Minibinder mutations against a papain-like peptidase domain

The binder covers a patch of hydrophobic side chains bordered by arginines, along with a neighbouring cleft, on a peptidase C1A papain C-terminal domain-containing protein from Betaproteobacteria. The strands of this 75-residue minibinder lie across the patch, and its C-terminal tail runs into the cleft.

Target sequence: MIEVEVNHSERLGPPRNQGRRPTCLVFTTSDLNAFANATAHLSVEFLCHHAAKAEESWEPGDGFTVDQVFMAVASPGQPEEHIYPYRPDSQDAPLQAPPIGLMPLYRSPSNKRALALSEVTALVRQGRAVGVVMAVTKSLFYPRDGIVEFDPYVIPDQFHAMVAVGVGTHRTTNETHIYLRNSWGAEWGNQGHAWVPERHLRLHMQEGFAV

Starting binder: DYFRYENDDNVYFFKRLGNLAIVVIAPPEKADKAQKKLKEILKEEGIDAKNLEKEEDGIIFLIEQLEDADKIKVK

Folding the sequences together gives this model.
Amino acid sequence: MIEVEVNHSERLGPPRNQGRRPTCLVFTTSDLNAFANATAHLSVEFLCHHAAKAEESWEPGDGFTVDQVFMAVASPGQPEEHIYPYRPDSQDAPLQAPPIGLMPLYRSPSNKRALALSEVTALVRQGRAVGVVMAVTKSLFYPRDGIVEFDPYVIPDQFHAMVAVGVGTHRTTNETHIYLRNSWGAEWGNQGHAWVPERHLRLHMQEGFAV
Amino acid sequence: DYFRYENDDNVYFFKRLGNLAIVVIAPPEKADKAQKKLKEILKEEGIDAKNLEKEEDGIIFLIEQLEDADKIKVK
Repeated sequence: MIEVEVNHSERLGPPRNQGRRPTCLVFTTSDLNAFANATAHLSVEFLCHHAAKAEESWEPGDGFTVDQVFMAVASPGQPEEHIYPYRPDSQDAPLQAPPIGLMPLYRSPSNKRALALSEVTALVRQGRAVGVVMAVTKSLFYPRDGIVEFDPYVIPDQFHAMVAVGVGTHRTTNETHIYLRNSWGAEWGNQGHAWVPERHLRLHMQEGFAV
Repeated sequence: DYFRYENDDNVYFFKRLGNLAIVVIAPPEKADKAQKKLKEILKEEGIDAKNLEKEEDGIIFLIEQLEDADKIKVK
């Protein structure tokens, strides 16, 4: 149904699953960093620790802001995932300090936020992976045939982050679709990815961000 | 200035004004009235930016005030 223009998903490892922890922004930013550095999966747990440290009042169960993850991914960055693995079942537990001296650490010291949808699309066309923050709709949970359907009804106060990795065109409507990579496991959409129509993002995207 | 989308069941007229998402939804036979309603909403200043959902004559009006990006804690 979608004619693919570009798709960078193969440049990232298999899609991951955040579980019940409020860590989608950390997964998203981790994928941006891995993409920029051409690495295997990087440690989300390590990035969580340092993003949480960026805010004195942070508590387990809190989500993150883009600025928190940007600070952490710029310094100190992340080791490979296998070195400090993600703990999906620790949603209410205090973060444990990682061991000192983990090496190598991969960083993205430059970053940009508040990108408009047209800027996200342009960057993806230029060969980049780009983060997206958007309001959550019920349709986001249940893509049909790998497509998130347009849904005008938001779930109040719920935002989610995903990685834009492709651009395509719906063959029937000729509408641009963005290929979004999620952190809800491989069963979501098509192997953890779904096409999202531009009209949905025009209504619900809060911002794009890049490293 | 604003966008139109139509599927088998509904026509949608919508626009994003900063953090304000405005949508008018109607069955296709009421498309002209729905379009007119959106245009009226867009001409008014001082739209109450609170979350609003109401229905009048089978036409649904949604206004959603999204939070500033700097304040969003993403989960």

The patch includes target Phe150, Pro152, Tyr153, Val154 and Leu203, with Arg199, Arg202, His204 and Gln206 around it. Every structure and outcome here reflects a computational prediction, not a laboratory measurement. Each mutant is made from and compared with the reference, the best design so far, which at first is the starting binder.

1. Problem: Binder Leu62, on strand 5, rests against target Pro152 and Tyr153. Does L62V leave predicted binding unchanged? Solution: No, predicted binding drops sharply, and Leu62 stays. The mutant cannot be placed reliably on the target. The shorter valine probably fails to reach the two rings.

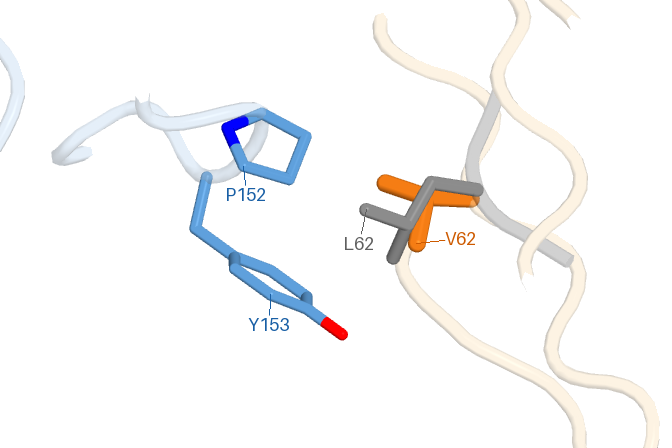
L62V beside target Pro152 and Tyr153, with the old side chain gray, the new one orange and target residues blue. Only one of the repeated predictions is pictured each time, with dashes for its possible hydrogen bonds; the text follows the consensus of the predictions, so the two can differ.

2. Problem: Binder Glu64, also on strand 5, lies against target Val154. Is the E64R mutant worth pursuing for binding? Solution: Yes, it is predicted to bind far better and becomes the reference. Arg64 keeps the Val154 contact and hydrogen-bonds to target His204 and the Leu203 backbone. Its long reach and hydrogen-bond donors plausibly explain the gain, which comes even though binder Tyr5 and Arg16 lose hydrogen bonds to target Arg199 and Gln206, respectively.

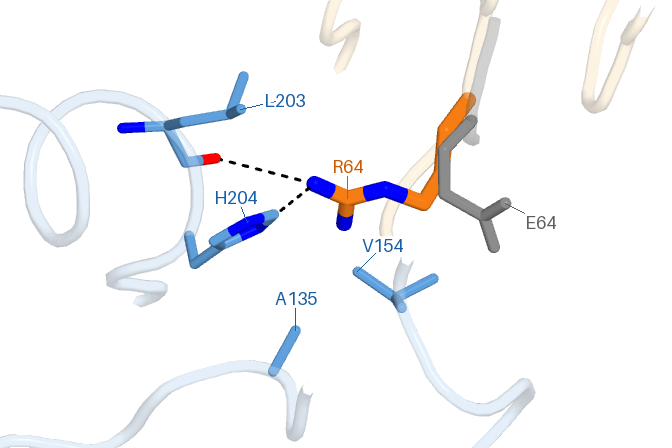
E64R with target Ala135, Val154, Leu203 and His204.

3. Problem: Binder Asp70, in the tail, forms a salt bridge with target Arg113 but sits near the like-charged target Asp67. Is D70E likely to reinforce the interaction? Solution: No, the modelled interaction is about the same, so Asp70 stays. Glu70 only grazes target Thr65 and Arg113. Relief from repulsion may offset the lost bridge, or the bridge may contribute little.

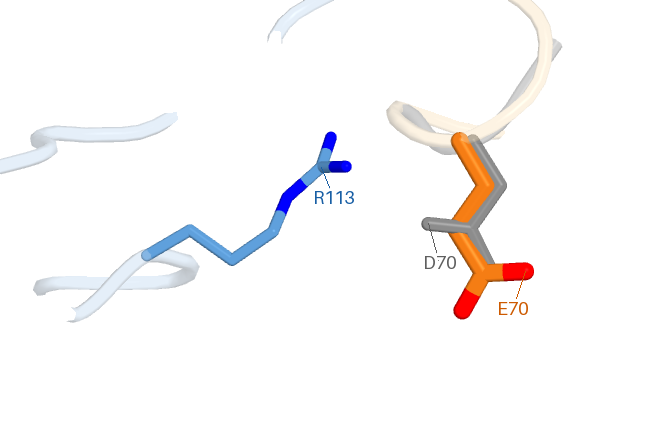
D70E beside target Arg113.

4. Problem: Binder Asn19, in a loop, makes slight contact with target Gln206. In terms of binding, is N19H an improvement or a regression? Solution: A large predicted regression, so Asn19 is retained. His19 makes no lasting contact with the target. The bulkier ring may disturb the loop, but the contacts, some of which are gained elsewhere, do not explain so large a loss.

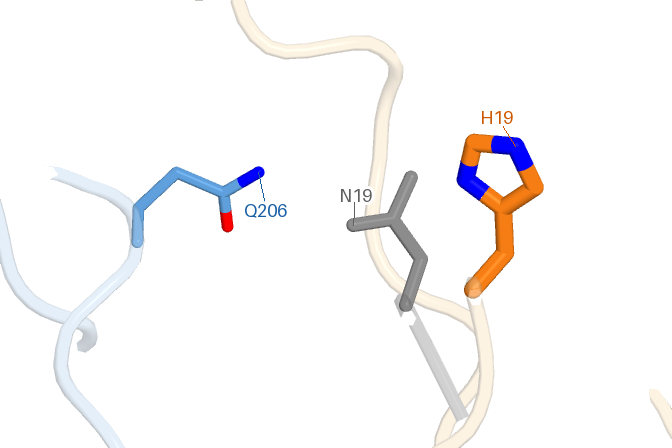
N19H beside target Gln206.

5. Problem: Binder Phe3, on strand 1, leans on target Arg202. Does F3D leave predicted binding unchanged? Solution: No, predicted binding goes up, and this mutant becomes the reference. Asp3 forms a salt bridge with Arg202. An opposite charge appears to suit this arginine better than an aromatic ring does, although binder Phe14 and Arg16 give up some packing.

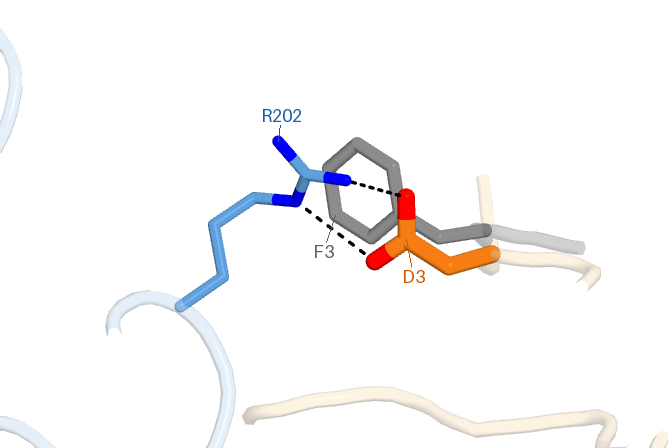
F3D beside target Arg202.

6. Problem: Binder Ala69, in the tail, touches target Gln206 and hydrogen-bonds through its backbone to target Arg113. Is the A69P mutant worth pursuing? Solution: Not for binding, which is predicted to be essentially unchanged, so Ala69 stays. Pro69 only brushes target Arg113, Gln206 and Glu207. Meanwhile, binder Lys73 gains a salt bridge with target Asp62, which may compensate.

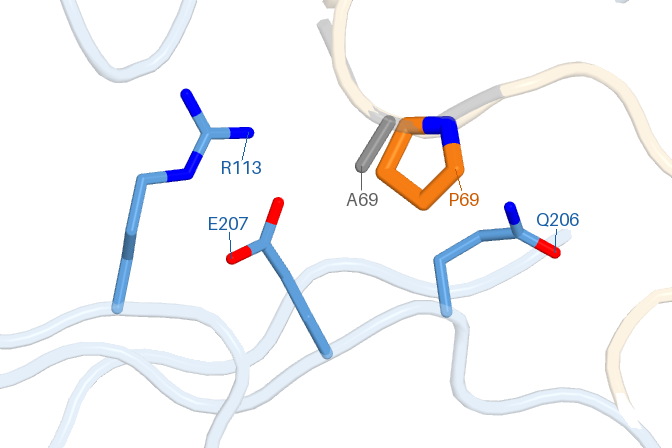
A69P with target Arg113, Gln206 and Glu207.

7. Problem: Binder Phe61, on strand 5, has no consistent contact with the target. Is F61L likely to reinforce the interaction? Solution: No, the prediction leaves it much as it is, and the reference stands. Leu61 does not engage the target either, and binder Val23 loses contact with target Pro152. This position probably faces away from the interface, where another hydrophobic residue can serve.

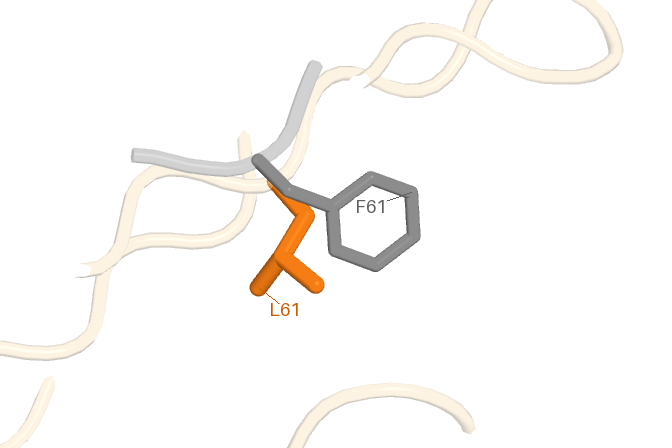
F61L, with no target residue near enough to be drawn.

8. Problem: Binder Arg16, on strand 2, hydrogen-bonds to the backbone of target Leu203 and Met205. For binding, is R16L an improvement or a regression? Solution: A steep regression in computed binding, so Arg16 is kept. Leu16 merely skims target Arg202 and Leu203. Its side chain cannot donate hydrogen bonds to backbone carbonyls, and new bonds from binder Tyr5 and Lys75 apparently do not make up the difference.

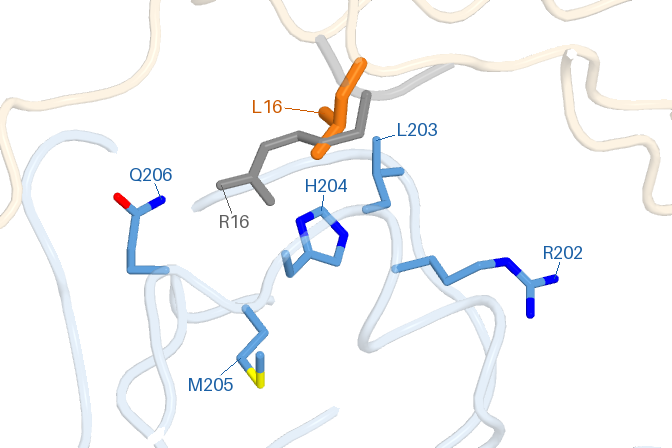
R16L with target Arg202, Leu203, His204, Met205 and Gln206.

9. Problem: Binder Leu66, in the loop after strand 5, sits against target Gln206. Does L66E leave predicted binding unchanged? Solution: No, predicted binding rises, and the mutation joins the reference. Glu66 hydrogen-bonds to Gln206 and packs against target Phe159. Glutamate likely fits because its carboxylate can pair with the glutamine amide while its methylene groups still offer a packing surface.

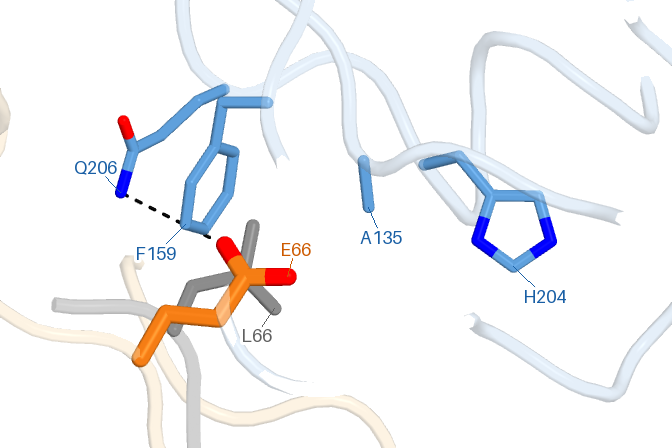
L66E with target Ala135, Phe159, His204 and Gln206.

10. Problem: Binder Phe14, on strand 2, nestles among target Phe150, Arg199 and Leu203. Is the F14N mutant worth pursuing for binding? Solution: No, it is predicted to bind far worse and is set aside. No dependable bound arrangement emerges. A small polar amide presumably leaves this largely hydrophobic space unfilled.

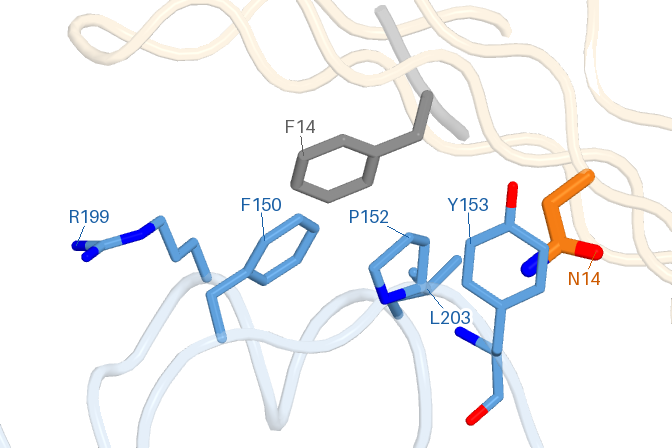
F14N overlaid on the reference pose, with target Phe150, Pro152, Tyr153, Arg199 and Leu203.

11. Problem: Binder Phe14 again starts in contact with target Phe150, Arg199 and Leu203. Is F14W likely to reinforce the interaction? Solution: No, the modelled interaction is severely undermined, and Phe14 stays. The mutant's placement is again uncertain. Tryptophan is aromatic but larger, so together with F14N the result suggests that this site selects for size and shape as well as hydrophobicity.

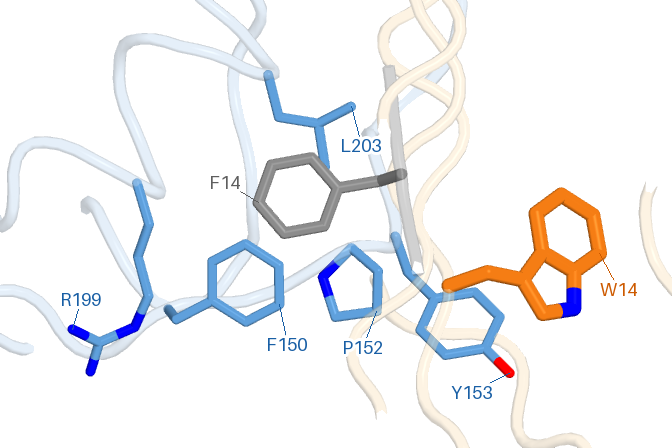
F14W overlaid on the reference pose, with target Phe150, Pro152, Tyr153, Arg199 and Leu203.

12. Problem: Binder Arg64 touches target Val154 and hydrogen-bonds to target His204 and the Leu203 backbone. In terms of binding, is R64M an improvement or a regression? Solution: A major predicted regression, so Arg64 remains. Met64 keeps the Val154 contact without the hydrogen bonds, and binder Arg16 loses its bond to the target Met205 backbone. Since glutamate, methionine and arginine all reach Val154, arginine's advantage probably lies in its guanidinium group.

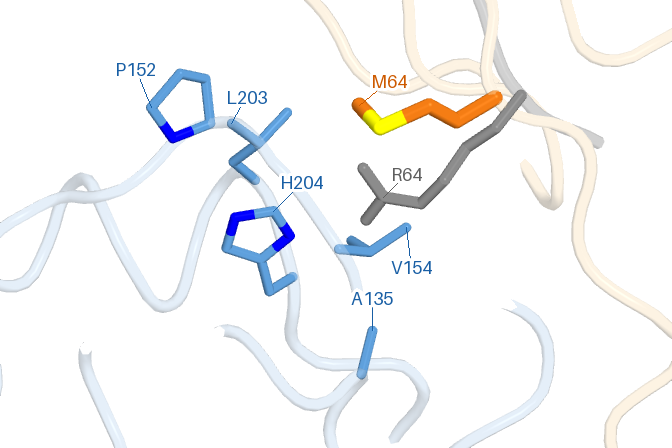
R64M with target Ala135, Pro152, Val154, Leu203 and His204.

13. Problem: Binder Ile25, on strand 3, meets target Pro152 and Tyr153. Does I25Y leave predicted binding unchanged? Solution: No, predicted binding falls a long way, and Ile25 is retained. The mutant has no well-defined position on the target. Tyrosine may be too bulky to fit between the binder's sheet and these rings.

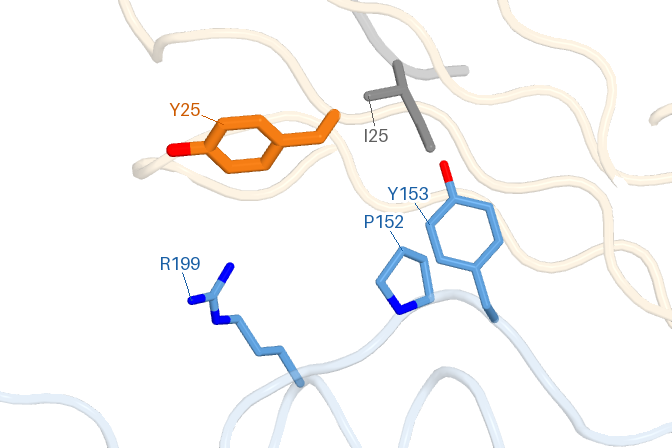
I25Y with target Pro152, Tyr153 and Arg199.

14. Problem: Binder Ile25 still lies against target Pro152 and Tyr153. Is the I25V mutant worth pursuing? Solution: Not for binding, which is computed to be about the same, so the reference holds. Val25 has no persistent target contact, and binder Val74 loses touch with target Ala161. Taken with I25Y, this suggests that avoiding excess bulk matters more here than the packing isoleucine supplies.

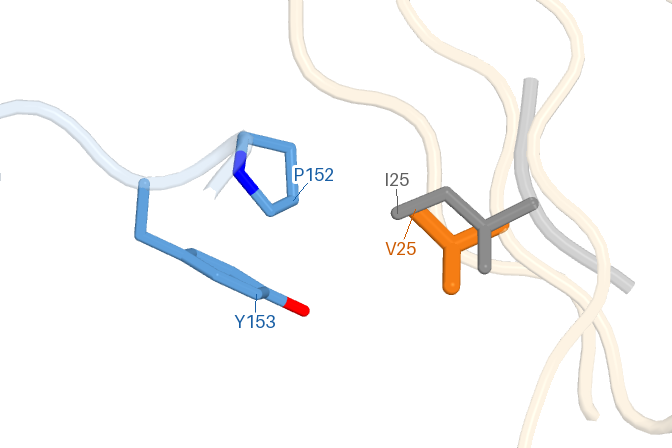
I25V with target Pro152 and Tyr153.

15. Problem: In the current reference, binder Asp70 makes only glancing contact with target Thr65 and Arg113. Is D70E likely to reinforce the interaction in this setting? Solution: No, it is expected to stay roughly as it is, and Asp70 is kept. Glu70 makes the same faint contacts. The similar result in two backgrounds suggests that the length of this acidic side chain matters little.

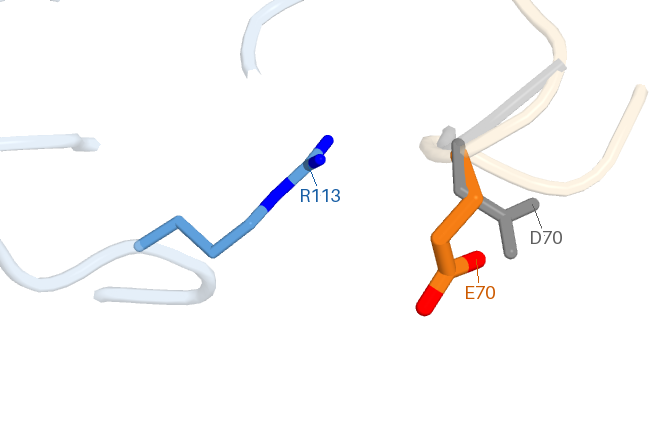
D70E with target Arg113.

The best design carries F3D/E64R/L66E. It is predicted to bind far better than the starting binder, and its interface is modelled with confidence.

Final binder: DYDRYENDDNVYFFKRLGNLAIVVIAPPEKADKAQKKLKEILKEEGIDAKNLEKEEDGIIFLIRQEEDADKIKVK

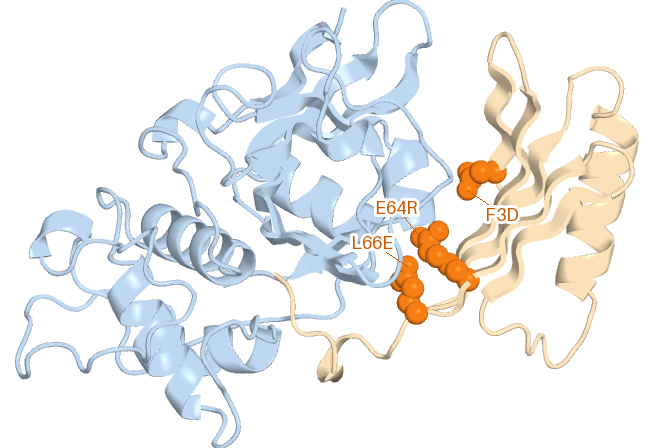
The final complex, with the target pale blue, the binder pale orange and the side chains changed by F3D/E64R/L66E as orange spheres.

The predictions favor a closely fitted hydrophobic centre. Binder Phe14 sits against target Phe150, Arg199 and Leu203, and binder Leu62 against target Pro152 and Tyr153, while binder position 25 accepts isoleucine or valine. Around that centre, they favor polar side chains matched to their partners: binder Arg16 and Arg64 for hydrogen bonds to the target's Leu203 to Met205 stretch, binder Asp3 opposite target Arg202, and binder Glu66 beside target Gln206 and Phe159.

In the modelled tail, binder Ile72 and Val74 supply hydrophobic packing and Lys73 pairs with target Glu55 and Asp62, although no mutant tests these positions. The mutations tried at binder positions 61, 69 and 70 make little difference. The predictions argue against shortening binder Leu62, making Phe14 either small and polar or larger, putting a bulky ring at position 25, trading either arginine for a hydrophobic residue and, for reasons the contacts leave unclear, replacing Asn19 with histidine.